The starting design is an 85-residue helical minibinder that rests its first two helices against an EthD family reductase from a Dehalococcoidia bacterium.

Target sequence: MLTDMKCLFVVMMDIDEDKEADFNRVYDEEHIPILLQVPGVIDAARFKTSTEGAPKYVAIYEVENADVPESDAFREASDIGEWAPKIRPFTKNRSRIIYERI

Starting binder sequence: MTLAEKLIKEFLEVMKEYGIKGKEAEEFSRNVVKAYQKELQKFWKLVEDEEELSEEDKKLADKIKKDFIKAVKKAAKEYLKKKNR

In silico complex, binder last:
């Protein structure tokens, strides 16, 4: 339930067109399933937009608190698999923003 | 290879073995990971300081991994049965 969420970690980015298929595959097959295992990560989903002036892709993580995205476990998990060596170098316009429930 | 990397490698290998790819892999993995999420997060906490892990905690971490991988294989077999109908 949206009203039960305490904290969101919002990651926006663009990807080179020739890497877009691999980006979506690795994100969905590996990256999200791995990050769901991290202590304090409650849920996650990815979205895309056609709105100009914004990064095309967003991943939204429901987390227990603002410390979770900065935890060692989160950083370690985010480096596992194909993401770090094959995808991350080709990402652009990245933002990582933590939002706490008011 | 860390214990967390080993668990992840085994998890991903099961999906590859059973041909679970693409958007199906996202849905499959979300369902099975969410079902075991509390135990998996306990695993990650236990192995955080892997070099200081007691033999008892190593056995607990290994049990969590084995139980999770067994559940992934069971779910993958059920997935294949549905797909082959």
């Amino acid at each position: 339930m949206l009203t039960d969420m305490k904290c969101l970690f919002v990651v926006m980015m663009d990807i080179d067109e020739d890497k877009e298929a691999d980006f979506n595959r690795v994100y969905d097959e590996e990256h999200i399933p791995i990050l769901l295992q991290v202590p304090g990560v409650i849920d996650a989903a990815r979205f895309k937009t056609s709105t100009e002036g914004a990064p095309k892709y967003v991943a939204i993580y429901e987390v227990e608190n603002a410390d979770v995205p900065e935890s060692d476990a989160f950083r370690e998990a985010s480096d596992i698999g194909e993401w770090a060596p094959k995808i991350r170098p080709f990402t652009k316009n990245r933002s990582r923003i933590i939002y706490e429930r008011i | 290879m860390t214990l967390a990397e080993k668990l992840i490698k085994e998890f991903l290998e099961v999906m590859k073995e059973y041909g679970i790819k693409g958007k199906e892999a996202e849905e499959f993995s979300r369902n099975v990971v969410k079902a075991y999420q509390k135990e998996l997060q306990k695993f990650w906490k236990l192995v955080e300081d892997e070099e200081e892990l007691s033999e008892e905690d190593k056995k607990l971490a290994d049990k969590i991994k084995k139980d999770f991988i067994k559940a992934v294989k069971k779910a993958a077999k059920e997935y294949l049965k549905k797909k082959n109908r």

All structures and binding effects here are computed, not measured.

The binder's first helix lays Ile8, Phe11 and Leu12 against target Glu30, Pro33, Ile34 and Ile80. Along its second helix, Arg30 and Lys34 pair with target Asp43, Gln37 and Gln41 hydrogen-bond to the target backbone between Leu36 and Ile42, and Trp44 lies over target Pro39 and its surroundings. Both chains have a Gln37, so note that target residues are always marked as such, and all others belong to the binder. Each mutant is made from the working design, the best so far, which is initially the starting design.

## Mutant 1

Is binding predicted to be tighter or looser after Gly22 to Asn, Leu40 to Ile and Glu48 to Ala?

Neither, really, so the working design stays. Loop residue 22 bonds to target Glu29 through its backbone, which Asn can also do, and Ile40 sits against target Gln37 as Leu did. Ala48 removes a negative charge near target Asp72, but Trp44 loses some contacts, which may offset any relief.

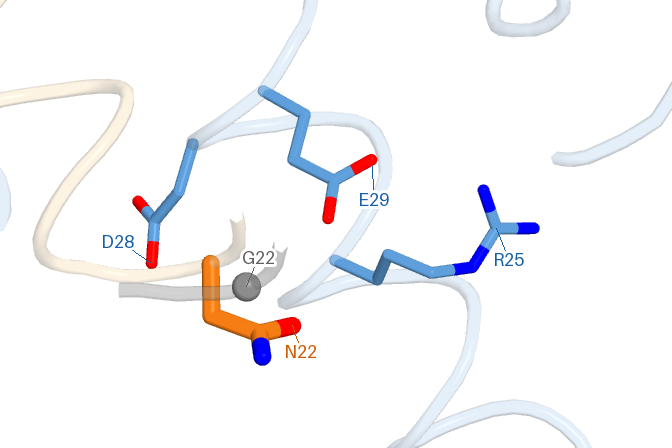
Gly22 to Asn beside target Arg25, Asp28 and Glu29, with the old residue gray, the new one orange and the target's residues blue. Here and below, any dashes link polar atoms that lie close in one sampled model; some don't hold up in repeat predictions, and the text doesn't count them.

## Mutant 2

How would Ala4 to Glu and Glu48 to Val change the binder's engagement with the target?

They are predicted to weaken it sharply, leaving no reliable bound arrangement to inspect. Ala4 lies at the edge of target Glu76, so Glu there plausibly brings repulsion. Val48 removes the charge near target Asp72 but suits a helix poorly. Either mutation could be responsible.

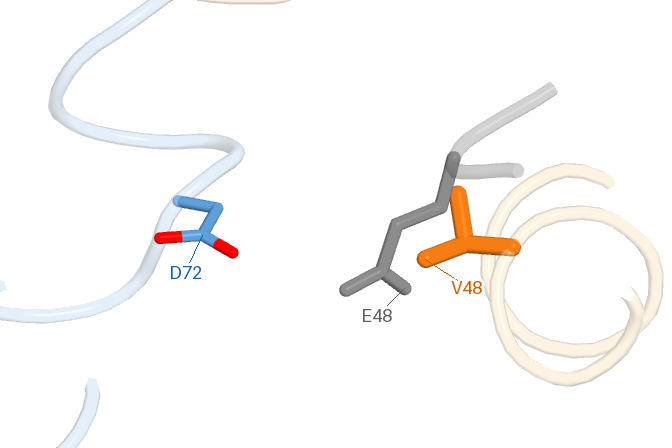
Glu48 to Val near target Asp72, laid onto the working design's pose.

## Mutant 3

Is the mutant with Leu40 to Asp and Glu48 to Leu an improvement over the working design?

No, it is predicted to be a long step backward, and the binder cannot be placed with confidence. Leu40 normally rests against target Gln37. Since Ile is tolerated there, the short, charged Asp is a reasonable suspect, though Leu48 may contribute.

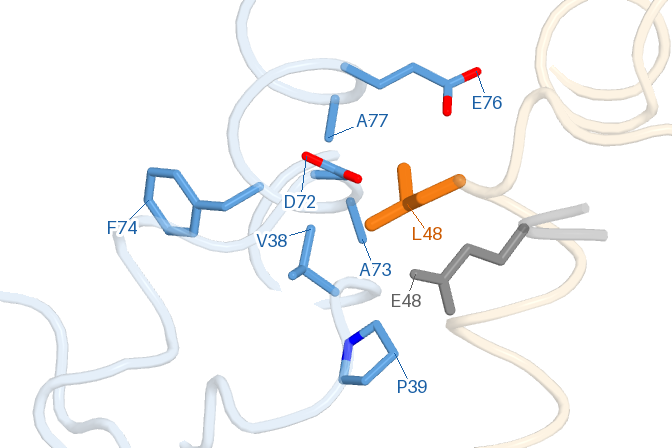
Glu48 to Leu, laid onto the working design's pose, with target residues including Pro39, Asp72, Ala73 and Glu76.

## Mutant 4

Suppose you need a binder at least as good as the working design. Do Glu26 to Gln, Gln37 to Leu and Leu40 to Phe clear that bar?

No, predicted binding falls far short. Gln26 turns a like-charge encounter with target Asp28 into a hydrogen bond, and Phe40 still meets target Gln37. The Leu37 side chain, however, cannot bond to the backbone of target Leu36, Val41 and Ile42 as Gln does, and this may be the main cost.

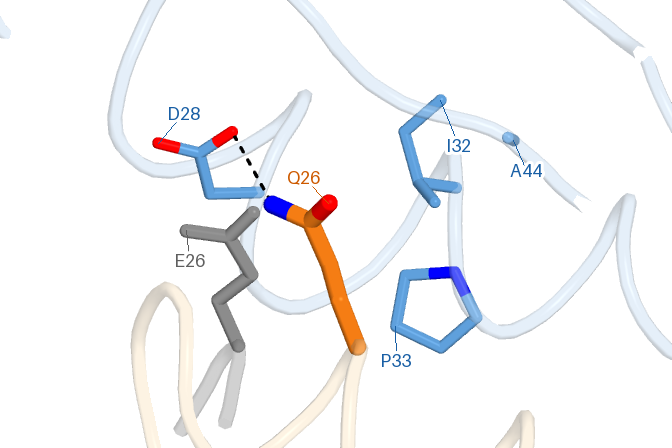
Glu26 to Gln with target Asp28, Ile32, Pro33 and Ala44.

## Mutant 5

Is weaker binding predicted after Ser29 to Tyr?

No, comparable binding is predicted, and Ser stays. Ser29 nestles against target Pro33, whereas the much larger Tyr only grazes target Pro33 and Glu29. New packing by Met15, Val33 and Lys34 may make up the difference. A bigger side chain does not automatically add contact.

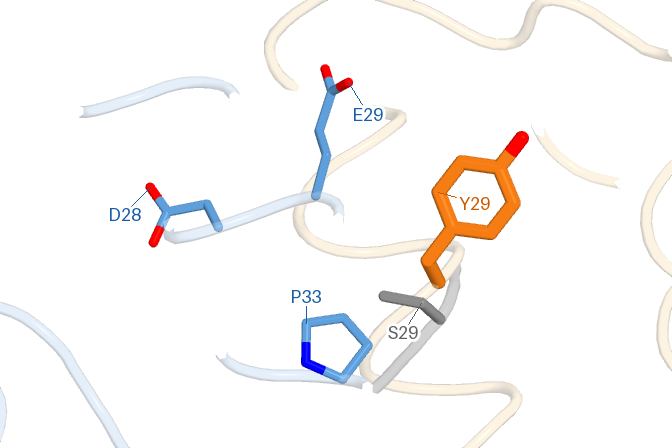
Ser29 to Tyr with target Asp28, Glu29 and Pro33.

## Mutant 6

Does Lys45 to Arg make a weaker or stronger partner for the target?

Apparently neither, by prediction, so Lys stays. Arg keeps the positive charge and settles against target Pro39, which Lys only brushes. This extra touch at the rim seems to be worth little.

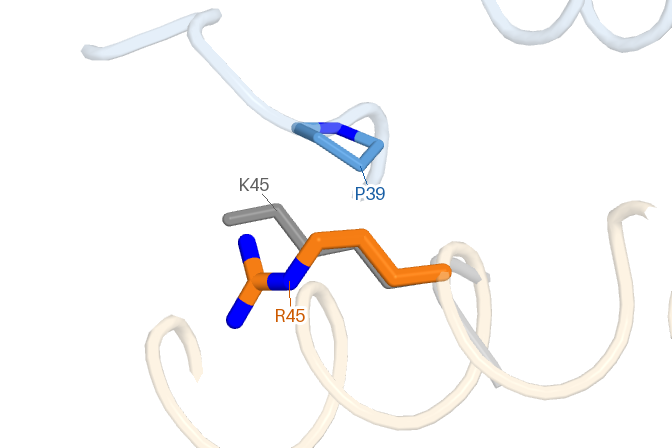
Lys45 to Arg beside target Pro39.

## Mutant 7

Should we expect tighter or looser binding after Lys23 to Pro and Val33 to Tyr?

Much looser, as modelled. Residue 23 hardly meets target Asp28 in either form. Tyr33 extends beyond Val's contact with target Leu36 to target Gln37, Val41 and Ile42, even bonding to the backbone, while the binder's Lys34 and Gln37 lose hydrogen bonds. The ring may be too bulky to let the helix seat well, although Pro23 cannot be cleared of blame.

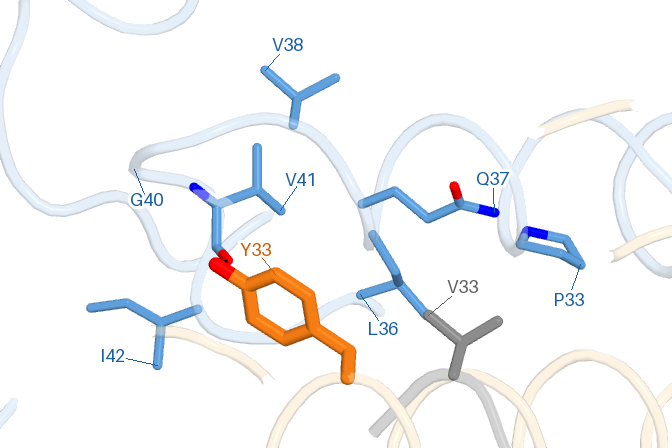
Val33 to Tyr among target residues including Leu36, Gln37, Val41 and Ile42.

## Mutant 8

What would Leu7 to Lys, Leu12 to Phe and Lys34 to Leu do to engagement with the target?

They greatly weaken predicted engagement, and no dependable pose emerges. Lys7 puts a charge where Leu skims target Gln37, Phe12 enlarges a side chain already against target Glu30, and Leu34 cannot form a salt bridge with target Asp43. Their effects cannot be separated.

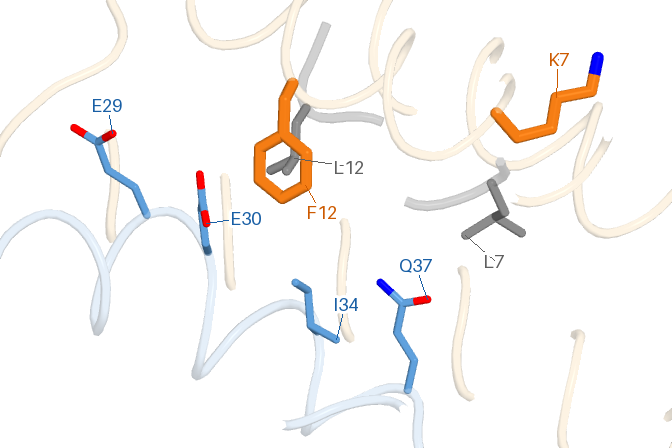
Leu12 to Phe and Leu7 to Lys, laid onto the working design's pose, with target Glu29, Glu30, Ile34 and Gln37.

## Mutant 9

Do Lys21 to Tyr, Arg30 to Gln and Gln41 to Met improve on the working design?

No, the prediction is a large step backward. Tyr21 gains packing against target Glu29. But Gln30 reduces the salt bridge with target Asp43 to a neutral hydrogen bond and lets go of the backbone of target Ala44, while Met41 gives up the bonds to the backbone of target Leu36, Val38 and Val41. These polar losses probably outweigh the added packing.

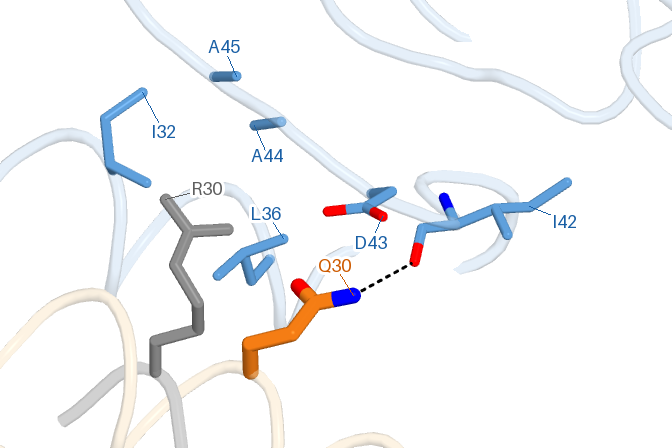
Arg30 to Gln with target residues including Leu36, Asp43 and Ala44.

## Mutant 10

Does a binder with Leu12 to Trp, Glu26 to Gln and Gln41 to Phe at least match the working design?

No, it is predicted to fall far below it. Trp12 keeps the contact with target Glu30, and Gln26 again bonds to target Asp28. Phe41 leans on target Pro39 but has no polar group to offer the nearby backbone. Both mutants lacking Gln41 fare badly, which suggests, without isolating it, that its amide matters in this pose.

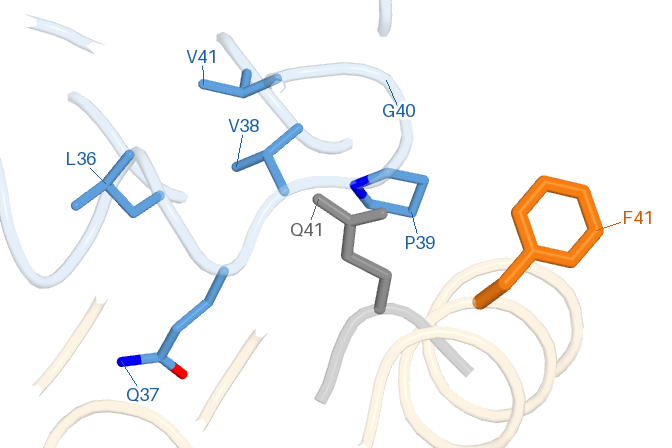
Gln41 to Phe beside the target stretch from Leu36 to Val41.

## Mutant 11

Would one expect the mutant with Ala4 to Leu, Lys23 to Glu and Lys45 to Asp to bind less well?

Yes, weaker binding is predicted. Before and after, these positions only graze target Glu76, Asp28 and Pro39, respectively, so their direct contacts explain little. One possibility is electrostatic: two lysines become acids in a binder that faces an acidic surface.

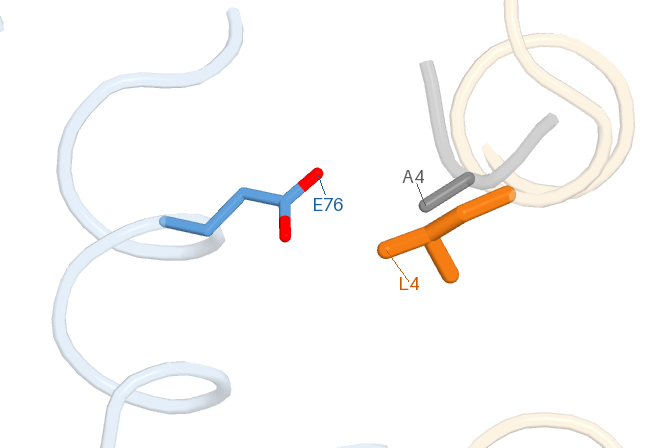
Ala4 to Leu beside target Glu76.

## Mutant 12

Is the mutant with Lys23 to His and Gln37 to Leu a weaker or stronger partner?

Far weaker, it appears from the prediction, with no trustworthy pose. His23 largely removes a positive charge near target Asp28, and Leu37 again removes the amide that bonds to the target backbone. A second large setback involving Leu37 makes it the likelier cause.

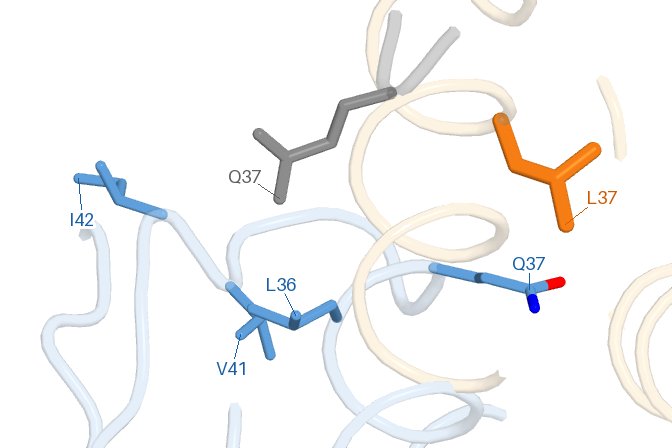
Gln37 to Leu, laid onto the working design's pose, with target Leu36, Gln37, Val41 and Ile42.

## Mutant 13

Is tighter or looser binding expected after Lys34 to Tyr?

Neither, really, according to the prediction, and Lys stays. Tyr gives up the salt bridge with target Asp43 and the bond to the backbone of target Ile42, and only brushes those residues. These links seem dispensable, perhaps because Arg30 still pairs with the same aspartate.

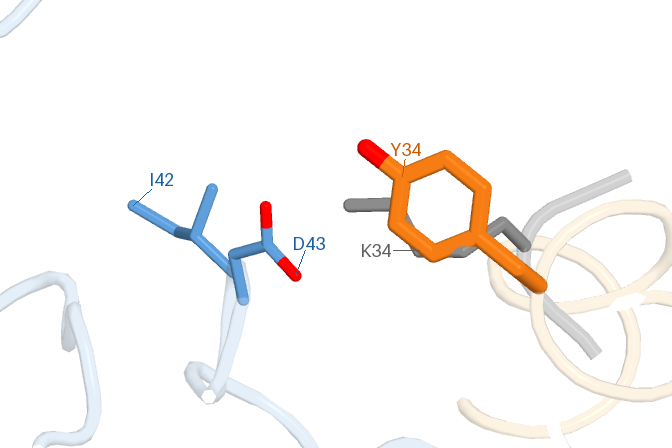
Lys34 to Tyr with target Ile42 and Asp43.

## Mutant 14

How would Arg30 to Glu alter the binder's hold on the target?

It severely weakens the predicted hold, and the binder finds no convincing placement. Arg30 pairs with target Asp43 and donates a hydrogen bond to the backbone of target Ala44. Glu can do neither and would probably repel the aspartate. This single mutation shows that the position matters, though it does not separate lost attraction from added repulsion.

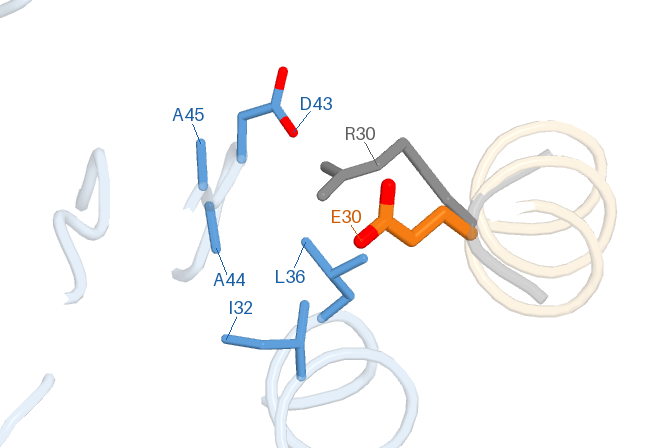
Arg30 to Glu, laid onto the working design's pose, with target Ile32, Leu36, Asp43, Ala44 and Ala45.

## Mutant 15

Is Val33 to Gly an improvement for binding the target?

Yes, it is a predicted improvement, and it becomes the working design. Val presses against target Leu36, whereas Gly scarcely reaches it. The gains come elsewhere: Ile8 and Phe11 now meet target Gln37, and Leu12 meets target Ile34, although the binder's Lys34 and Gln37 lose bonds to the target backbone. Removing the side chain seems to let the helices seat better, which also fits the poor showing of the mutant carrying Tyr33.

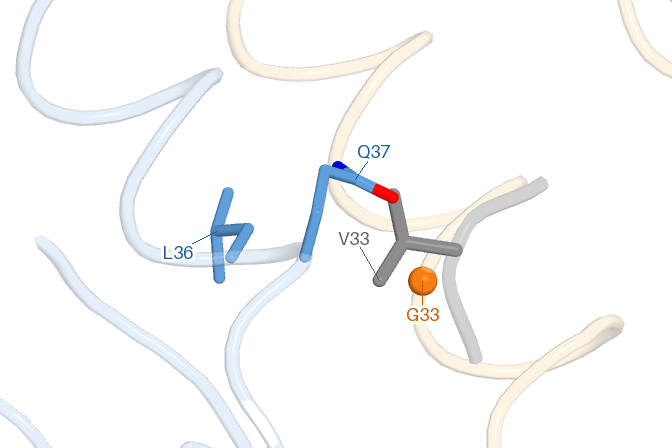
Val33 to Gly with target Leu36 and Gln37, the old binder laid onto the new pose.

## Mutant 16

The bar is now the design carrying Gly33. Does adding Val32 to Gly clear it?

No, predicted binding falls short, so Val32 stays. Val only skims target Gln37, and Gly makes no lasting contact. Elsewhere, Lys34 loses target Asp43, and the binder's Gln37 loses the hydrogen bond it now makes to target Glu64. Glycine makes helices more flexible, and here it may bring that cost without opening useful room.

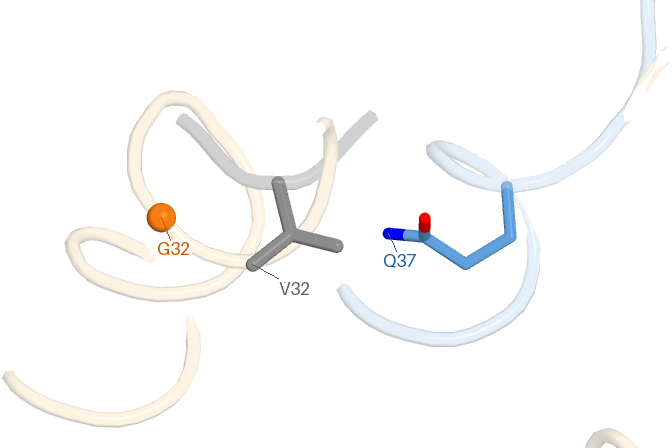
Val32 to Gly beside target Gln37.

## Mutant 17

Is poorer binding expected with Glu5 to Lys, Lys21 to Arg and Trp44 to Phe?

No, better binding is predicted, and all three join the working design. Lys5 keeps the contact with target Ile80, adds target Glu76 and forms a salt bridge with target Asp79. Arg21 turns a glancing touch on target Glu29 into a salt bridge. Phe44 covers target Pro39 and Ala73 as Trp does, without its bond to the backbone of target Gln37. Elsewhere, Lys16 pairs with target Glu30 while Lys34 releases target Asp43. Better charge matching is a plausible explanation, but no single mutation can take the credit.

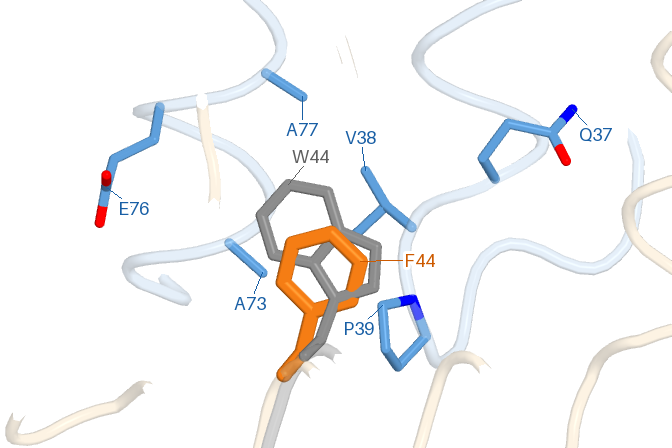
Trp44 to Phe with target residues including Gln37, Pro39 and Ala73.

## Mutant 18

Do Ser29 to Gly and Tyr79 to Phe make a weaker or stronger partner?

Stronger, as computed, and both are carried forward. Gly29 sheds Ser's contact with target Pro33 but keeps its backbone bond to target Gln37. Arg21 and Lys23 gain packing against target Glu29 and Asp28, and Lys34 regains target Asp43. Since Tyr29 is tolerated in the starting design, simple crowding is not a full explanation. Residue 79, in the third helix, has no stable target contact in either form, but could act through the binder's fold.

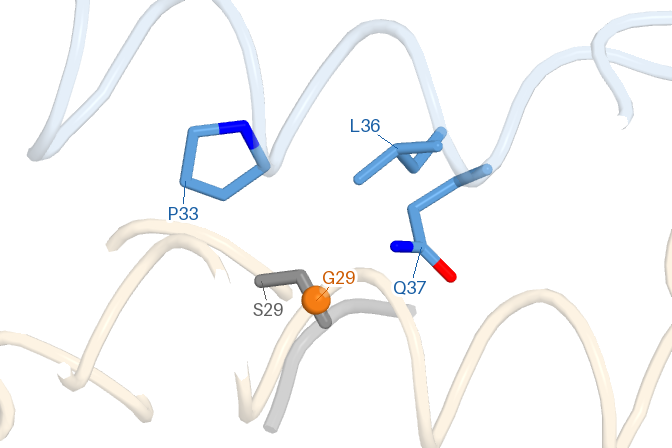
Ser29 to Gly with target Pro33, Leu36 and Gln37.

## Mutant 19

Is modelled binding tighter or looser after Glu26 to Lys?

Neither, really, in the prediction, so Glu26 stays. Lys removes the like charge near target Asp28, keeps the contact with target Ile32 and bonds to the backbone of target Ala44. However, Lys23 loses its salt bridge with target Asp28 and Arg21 its packing against target Glu29, so gains and losses may cancel.

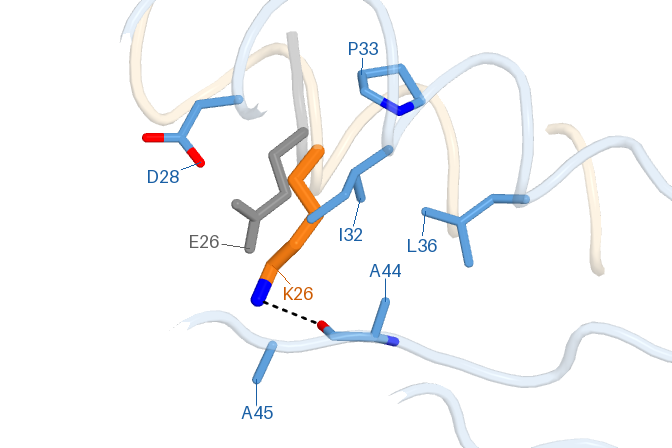
Glu26 to Lys with target residues including Asp28, Ile32 and Ala44.

## What the target wants from a binder

The best design overall combines Glu5 to Lys, Lys21 to Arg, Ser29 to Gly, Val33 to Gly, Trp44 to Phe and Tyr79 to Phe. It is predicted to bind far better than the starting design, with a confidently modelled interface.

Final binder sequence: MTLAKKLIKEFLEVMKEYGIRGKEAEEFGRNVGKAYQKELQKFFKLVEDEEELSEEDKKLADKIKKDFIKAVKKAAKEFLKKKNR

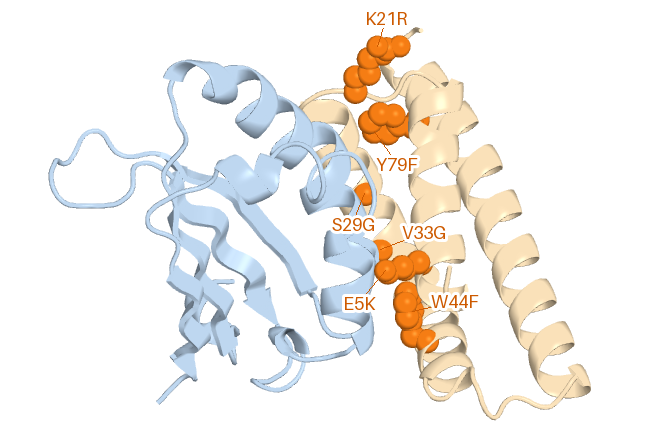
The final complex, with the target pale blue, the binder pale orange and the side chains that differ from the start as orange spheres.

The predictions favor positive side chains facing this target's acids. The clearest case is Arg30 against target Asp43, joined in the final design by Lys5, Lys16 and Lys23 against target Asp79, Glu30 and Asp28. Placement matters, since Lys34 is replaceable by Tyr and Lys26 brings no net gain.

They also favor a close approach to the target helix bearing Pro33 and Gln37. Glycine is preferred at binder position 33, and possibly at 29, where the backbone bonds to target Gln37. Nonpolar Ile8, Phe11, Leu12, Met15 and Leu40 pack around this helix, while an aromatic ring at 44 covers target Pro39 and Ala73.

Glutamine is the safer choice at binder positions 37 and 41, although that evidence comes from combined mutations in the starting design. In the final pose, Gln37 bonds to target Glu64 and Gln41 has no steady contact. The predictions argue against an acid at 30 and an added glycine at 32 and, less certainly, against bulk at 33, nonpolar replacements for those glutamines, and new acids at 4, 23, 40 or 45.